How does an antibody grip a surface where greasy side chains lie among charges of both signs? Our target, a bacterial DUF86 domain-containing protein, posed that problem at a largely helical site, where covering the hydrocarbon also meant accommodating nearby arginines and glutamates.

Target sequence: MSNEELESFEALTGRFARLSDIIIQKVLRYFDVLDLEDTGTVRDRINRAEKKGVIETAEDFIQIRLLRNEIAHEYKSDTIYAIFESVLELTPILLKSIEKIISYSTRYTDPI

Starting antibody Fv: VH: QVQLKESGPGLVAPSQSLSITCTVSGFSVNKYQMSWIRQPPGKGLEWLGVITIVDRIDYNSAFLSRLSISKDNSKSQVFLKMNSLQTDDTAIYYCVRSDGKDGQVWGAGTTVTVSS VL: DVLMTQTPLSLPVSLGDQASISCRSSQSLLDSKGNNLLEWYLQKPGQSPQLLIYKASNRLSGVPDRFSGSGSGTDFTLKINRVEAEDLGLYYCFQSFETSKTFGGGTKLEIK

Predicted starting complex, target first:
């Protein structure tokens, strides 16, 4: 793998990891706090987010979380392409949740 | 419905190899972490290793030279192979699906006895 | 490798007693984020093991609040307030700090 290809992989996977952390660990948790339901595990948080309509399917977000954990490990040549393909597959799902998050967040402001 | 079923040889002679198959249903083996754990009689649980969603494999260091984990998604199977069996390898062998620490499904286990 | 030492090996109790199980690791299980990577499992008679507590003190959904985990670094405790018949079985601590994971030797909770 060229240095340029490796830099692109690290940039893409780094952005995926940061965005997944922001959504799962910050935004979804904050919605749970505001909804007075901040109990249980990260899986419980994801399941609640599905019920709220903030994400389409809990199982896709469980898979996003598993991939995020793999990105935290050192890359090896035999796993780097599998990570990249998984990031490309799951990124649209992660991005689609942003629109749903914005829509859901309006319940905490008074519409006029 | 998520199910895991281990299948192994039952009785194996010392110095031979063990092959155990975990056959799953209700999910893709490529989408979850798959672990192997055993329980020798009169001893506690021993973690053997894991194969992750990106095919990274971690082994228990005590077994590293004689243990092999693999999978075949088209058959919905995960495999454990252990070489150079001794009588203290007698145990119940479990396969486990996990989505991290808080989502686990365990098989019922299969008993392997290593005896002459 | 991280050695996990559990005591006692056998813990006979009467129903309604408080039970306390100790787990000690040969090195700290505290990660750079302040999490103790220590889990507690219960194996009821005739069943596969089940996870009760992760990160030393966080109960899984569905685990009764009479179970509590505590401790940090190398010393951890599982407490059961008012033992019930369904709590009987084998208890294991487990470290997930290192790549090579290890269980403690187990504690059998049984009726006097």
């Amino acid at each position: 793998m060229s240095n340029e290809e490796l830099e692109s992989f690290e940039a893409l996977t780094g952005r995926f990891a940061r965005l997944s952390d922001i959504i799962i660990q910050k935004v979804l948790r904050y919605f749970d706090v505001l909804d007075l339901e901040d109990t249980g595990t990260v899986r419980d948080r994801i399941n609640r987010a599905e019920k709220k309509g903030v994400i389409e399917t809990a199982e896709d977000f469980i898979q996003i979380r598993l991939l995020r954990n793999e990105i935290a490990h050192e890359y090896k040549s035999d796993t780097i392409y599998a990570i990249f393909e998984s990031v490309l597959e799951l990124t649209p799902i992660l991005l689609k949740s942003i629109e749903k998050i914005i829509s859901y967040s309006t319940r905490y402001t008074d519409p006029i | 419905q998520v199910q895991l079923k281990e299948s192994g040889p039952g009785l194996v002679a010392p110095s031979q190899s063990l092959s155990i198959t975990c056959t799953v249903s209700g999910f893709s083996v490529n989408k979850y972490q798959m672990s192997w754990i055993r329980q020798p009689p009169g001893k506690g649980l021993e973690w053997l290793g894991v194969i992750t969603i990106v095919d990274r494999i971690d082994y228990n260091s005590a077994f590293l030279s004689r243990l092999s984990i693999s999978k075949d998604n088209s058959k919905s199977q995960v495999f454990l192979k252990m070489n150079s069996l001794q009588t203290d390898d007698t145990a119940i062998y479990y396969c486990v699906r996990s989505d991290g620490k808080d989502g686990q499904v365990w098989g019922a286990g299969t008993t392997v006895t290593v005896s002459s | 490798d991280v050695l996990m030492t559990q005591t006692p090996l056998s813990l006979p109790v009467s129903l309604g007693d408080q039970a306390s199980i100790s787990c000690r690791s040969s090195q700290s299980l505290l990660d750079s984020k302040g999490n103790n990577l220590l889990e507690w499992y219960l194996q009821k008679p005739g069943q596969s093991p089940q996870l009760l507590i992760y990160k030393a003190s966080n109960r899984l959904s569905g685990v009764p609040d009479r179970f509590s985990g505590s401790g940090s670094g190398t010393d951890f405790t599982l407490k059961i307030n008012r033992v019930e018949a369904e709590d009987l079985g084998l208890y294991y601590c487990f470290q997930s700090f290192e790549t090579s994971k290890t269980f403690g030797g187990g504690t059998k909770l049984e009726i006097k």

All structures and changes in binding here were predicted, not measured. Numbering runs sequentially along each chain; binder residues carry VH or VL, and the rest are the target's.

In the starting model, CDR-H1 met Glu59, Gln63 and Leu66, while CDR-H2 covered Leu66 and Leu67 and bonded to Glu70. CDR-H3 faced Thr41, Arg43 and Arg65, and the VL framework touched Thr41.

The first trial was VH G103N, and predicted binding held steady. Asparagine rested against Arg43, which the CDR-H3 glycine had only grazed, and the VH Lys31 backbone bonded to Gln63. But VH Asp99 left Leu66 and VH Asp102 lost its bond to the Arg43 backbone. Gains and losses apparently cancelled, and the glycine stayed.

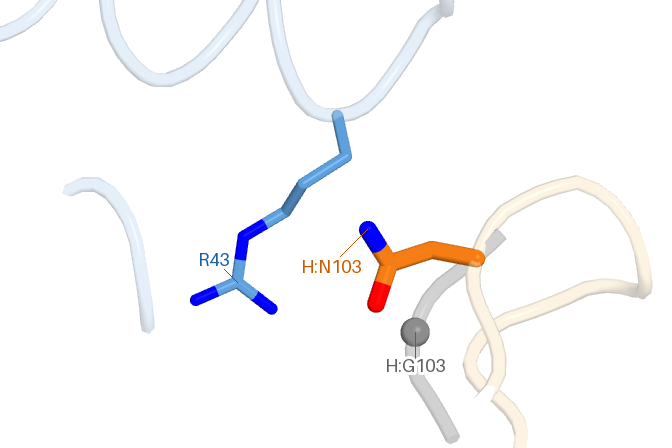
VH G103N beside Arg43, with the old side chain gray, the new one orange and target residues blue. Each close-up shows one of several predicted models, with close polar atoms joined by dashes; a bond that most other predictions lack is treated as absent in the text.

Our calculations indicated that VH Q33Y favored complex formation. Glutamine at this CDR-H1 position had simply leaned on Leu66. Tyrosine kept that contact, extended across Glu70 and hydrogen-bonded to Asn69 and Glu70. A ring with a polar tip seemed well suited to the border between greasy and polar surface. Although VL Lys33 now lay near the like-charged Arg68, this became the best design so far.

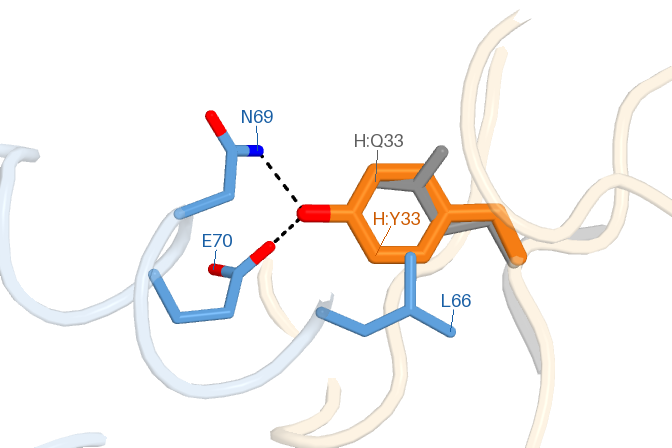
VH Q33Y with Leu66, Asn69 and Glu70.

The VH G100L variant was predicted to bind far worse. The CDR-H3 glycine had just brushed Leu66, and with leucine no reliable complex emerged. The loop, as it then stood, may have accommodated the larger residue poorly.

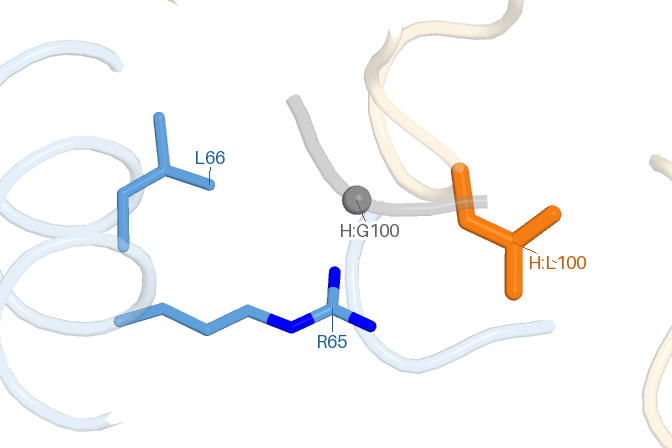
VH G100L, laid onto the earlier design's pose, with Arg65 and Leu66.

Next came VH G100L/VL K33D, and modelled binding dropped sharply against the best design so far. Reversing the CDR-L1 charge near Arg68 should in principle have turned repulsion into attraction, but the pose was again uncertain. The aspartate did not rescue the leucine, and its own effect remained unknown.

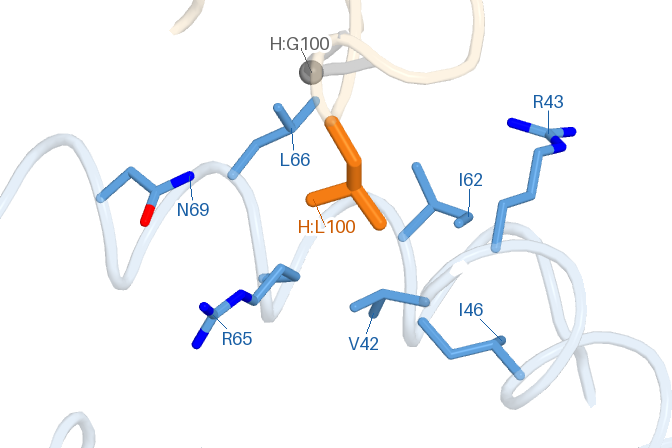
VH G100L amid target residues including Arg43, Ile62, Arg65, Leu66 and Asn69.

The calculations indicated that VH T52Y/R56H strongly disfavored the complex. In CDR-H2, VH Thr52 had hydrogen-bonded to Glu70, while VH Arg56 had formed a salt bridge with it and bonded to His73. The variant found no dependable pose. Tyrosine may have been too bulky, and a shorter, mostly neutral histidine would be a poor stand-in for arginine.

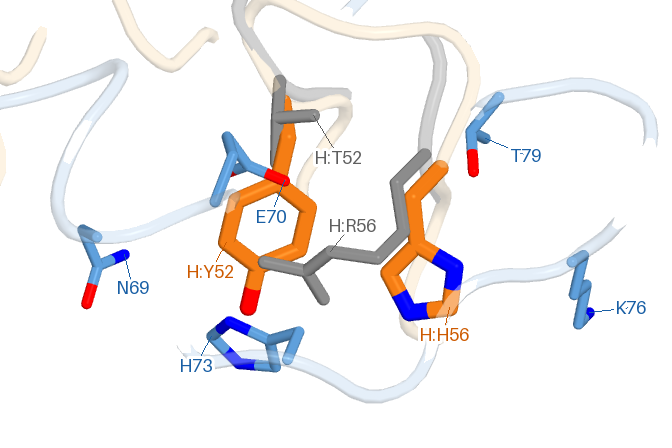
VH T52Y/R56H, placed on the earlier design's pose, with Asn69, Glu70 and His73.

The VH Y33I/VL Y54N variant was expected to bind much less well. It gave up the tyrosine that bonded to Asn69 and Glu70, along with the framework tyrosine lying against Thr41. Losing those broad surfaces plausibly mattered, but with no trustworthy pose we could not apportion the cost.

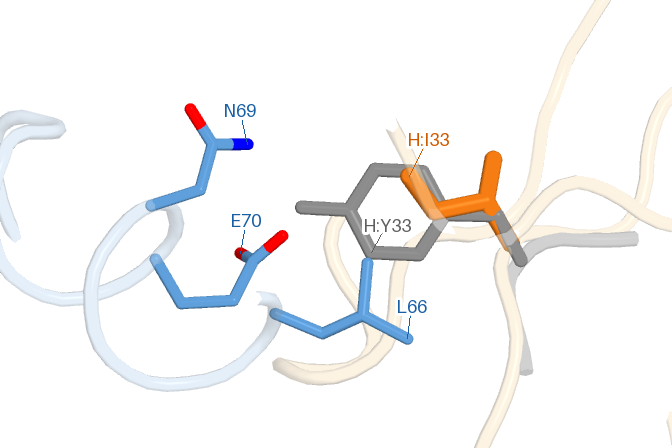
VH Y33I, overlaid on the earlier design's pose, with Leu66, Asn69 and Glu70.

With VH D102L/VL S61N, binding fell, according to the model. The CDR-H3 aspartate had paired with Arg65 and hydrogen-bonded to Thr41 and the Arg43 backbone; leucine merely rested on Thr41. In CDR-L2, serine's bond to Asp44 gave way to a glancing touch from asparagine, and VH Tyr33 lost its bond to Asn69. This polar corner seemed to need well-placed hydrogen-bonding partners.

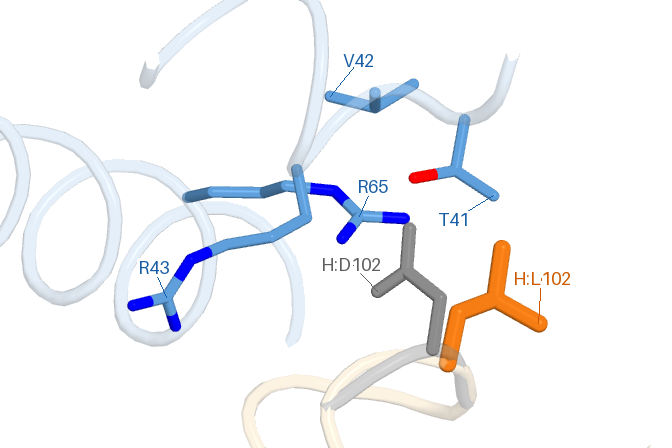
VH D102L with Thr41, Val42, Arg43 and Arg65.

Our calculations weighed heavily against complex formation for VH V54P/VL Y54E. VH Val54 had nestled against Glu70, Ala82 and Ile83, and VL Tyr54 against Thr41, whereas the variant could not be placed with confidence. Proline may have distorted CDR-H2, or glutamate may have served poorly in place of a ring.

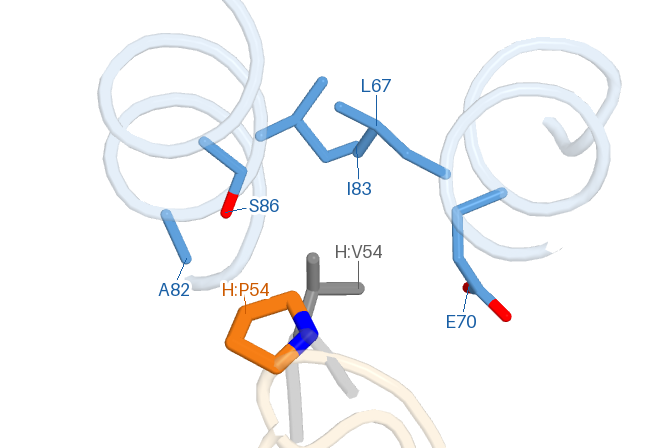
VH V54P, laid onto the earlier design's pose, near Leu67, Glu70, Ala82 and Ile83.

The VH I53V/VL L60I variant was predicted to bind far more weakly. VH Ile53 had covered Leu66 and Leu67, while VL Leu60 had scarcely reached Thr41. No convincing pose remained. Shortening the isoleucine could have loosened the hydrophobic fit, but the contacts did not explain so large an effect from such conservative replacements.

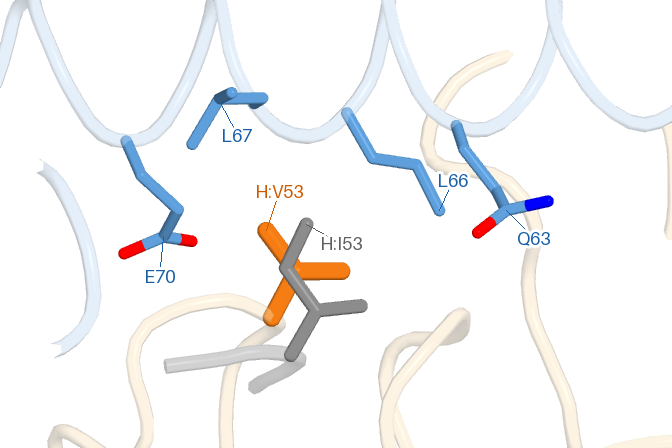
VH I53V, placed on the earlier design's pose, with Gln63, Leu66, Leu67 and Glu70.

We then tried VH M34L/K101S, and computed binding rose. Neither original residue had touched the target consistently, nor did the new CDR-H1 leucine, but serine in CDR-H3 hydrogen-bonded to Arg65. VH Ile53 also reached Glu70, although VL Lys55 drew near the like-charged Arg65. Shedding a positive charge from a loop facing arginines may have helped, though neither replacement was tested alone. Both entered the best design so far.

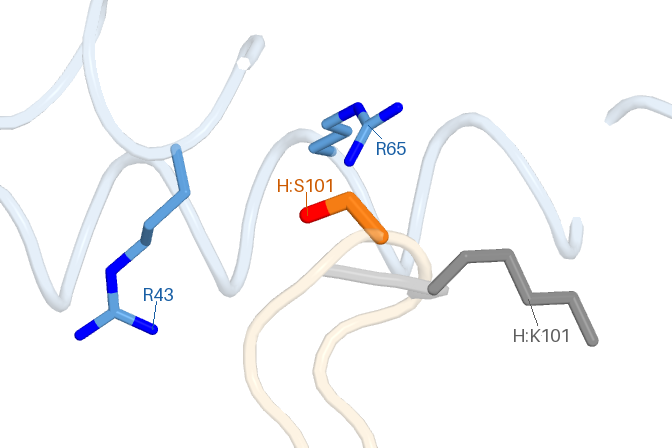
VH K101S with Arg43 and Arg65.

On this background, the calculations indicated that VH G103N was roughly neutral toward complex formation. Glycine had made no steady contact, and asparagine only skimmed Arg43. VH Asp99 lost its salt bridge to Arg43, perhaps offset by VL Lys55 no longer crowding Arg65. The replacement was not kept.

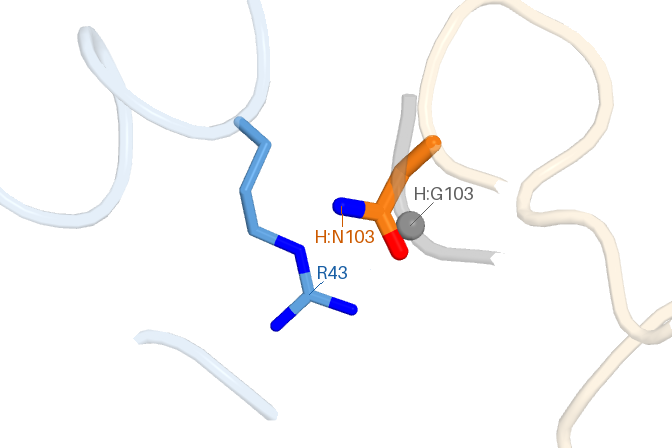
VH G103N next to Arg43.

The VH Y33F variant was predicted to bind much worse. Phenylalanine still lay on Leu66 and Glu70, but the hydrogen bond to Glu70 was gone, as was the contact between VH Ile53 and Glu70. Because only the hydroxyl had been removed, this trial argued directly that the ring needed its polar tip.

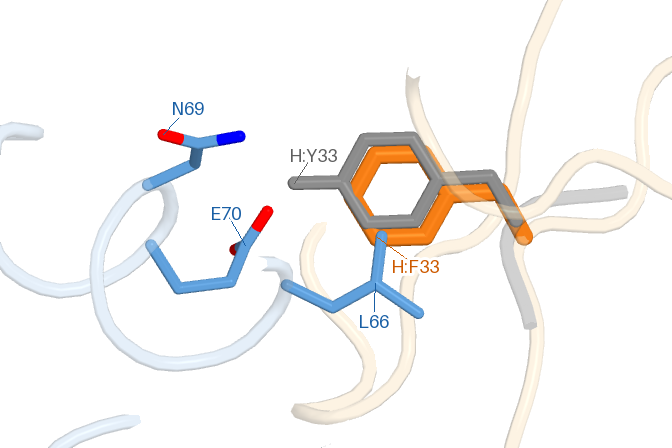
VH Y33F with Leu66, Asn69 and Glu70.

With VH G100L/G103N, modelled binding improved. Where the glycines had offered almost nothing, leucine lay across Arg65, Leu66 and Asn69, and asparagine settled against Arg43. VH Asp99 gained contact with Leu66, and VH Asp102 traded its bond to Thr41 for one to the Val42 backbone. VH Ser101 released Arg65, and VL Lys55 no longer sat close to that arginine.

This became the best design so far, although the leucine had earlier been costly and the asparagine neutral. Presumably the leucine needed a loop reshaped by the asparagine, by VH M34L/K101S, or by both.

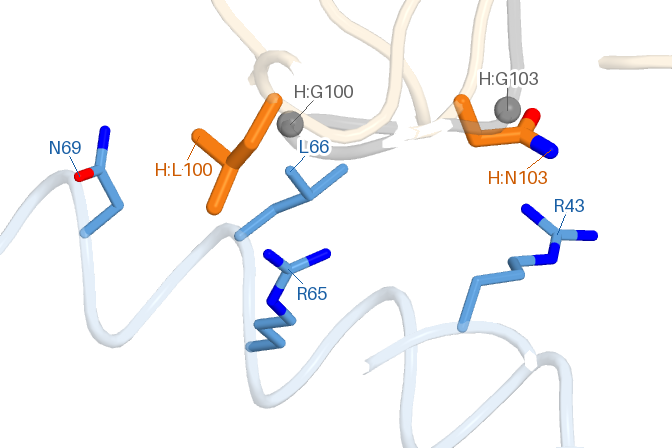
VH G100L/G103N with Arg43, Arg65, Leu66 and Asn69.

Our calculations indicated that VH Y33I/L100D greatly disfavored the complex. Isoleucine held on to Leu66 but lost tyrosine's bonds to Asn69 and Glu70. Aspartate gained a salt bridge to Arg65 while surrendering leucine's contacts with Leu66 and Asn69, and VH Asp102 let go of the Val42 backbone. The new ion pair evidently could not cover the combined losses.

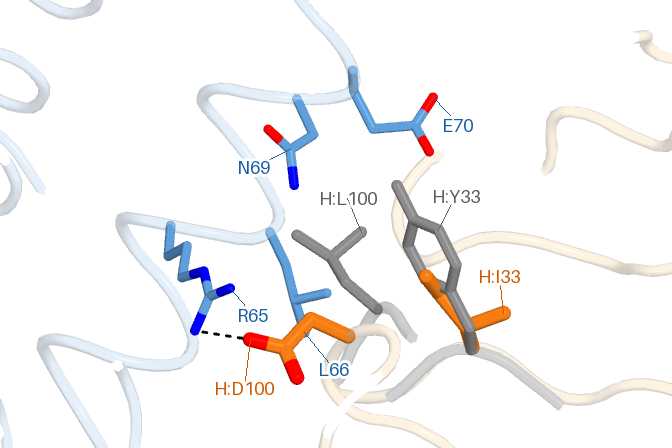
VH Y33I/L100D with Arg65, Leu66, Asn69 and Glu70.

The VH Y32V/D99F variant was expected to bind far less well. VH Tyr32 had hydrogen-bonded to Glu59, and VH Asp99 had paired with Arg43 while touching Ile62 and Leu66. No credible pose survived. Neither nonpolar side chain could supply those polar interactions, a likely cause, though their shares were not separable.

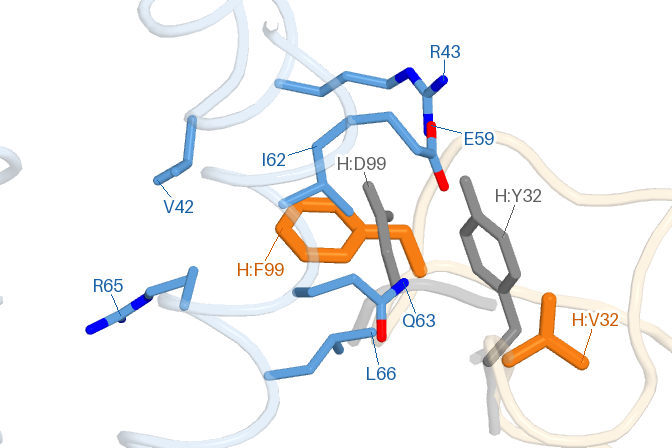
VH Y32V/D99F among target residues including Arg43, Glu59, Ile62 and Leu66.

The best design overall therefore carried VH Q33Y/M34L/G100L/K101S/G103N, with VL unchanged. It was predicted to bind far better than the starting antibody, through a confidently modelled interface.

Final sequence: VH: QVQLKESGPGLVAPSQSLSITCTVSGFSVNKYYLSWIRQPPGKGLEWLGVITIVDRIDYNSAFLSRLSISKDNSKSQVFLKMNSLQTDDTAIYYCVRSDLSDNQVWGAGTTVTVSS VL: DVLMTQTPLSLPVSLGDQASISCRSSQSLLDSKGNNLLEWYLQKPGQSPQLLIYKASNRLSGVPDRFSGSGSGTDFTLKINRVEAEDLGLYYCFQSFETSKTFGGGTKLEIK

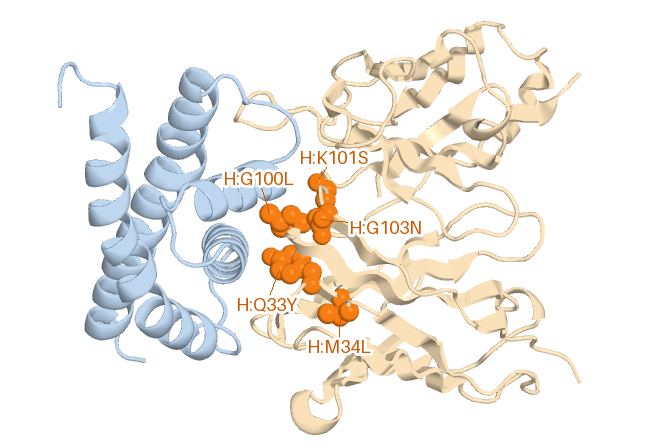
The whole final complex, with the target pale blue, the binder pale orange and side chains that differ from the start as orange spheres.

So what did this target want? The predictions favored nonpolar cover over Leu66 and its neighbors, ringed by matched polar partners. The clearest preference was tyrosine at VH position 33, with its ring on Leu66 and its hydroxyl reaching Glu70. VH Ile53 and VH Val54 supplied aliphatic cover nearby, and VH Leu100 added more, but only in the company of VH Leu34, VH Ser101 and VH Asn103.

Around that core, on the evidence of paired replacements, the predictions favored keeping small, polar VH Thr52 and positive VH Arg56 at Glu70, and acidic VH Asp99 and VH Asp102 at Arg43 and Arg65. The same went for the hydroxyls of VH Tyr32 at Glu59 and VL Ser61 at Asp44, and the ring of VL Tyr54 on Thr41. The things to avoid were trading these polar partners for hydrocarbon, trimming the hydrophobic cover, and assuming that a CDR-H3 replacement would behave the same way once its neighbors had changed.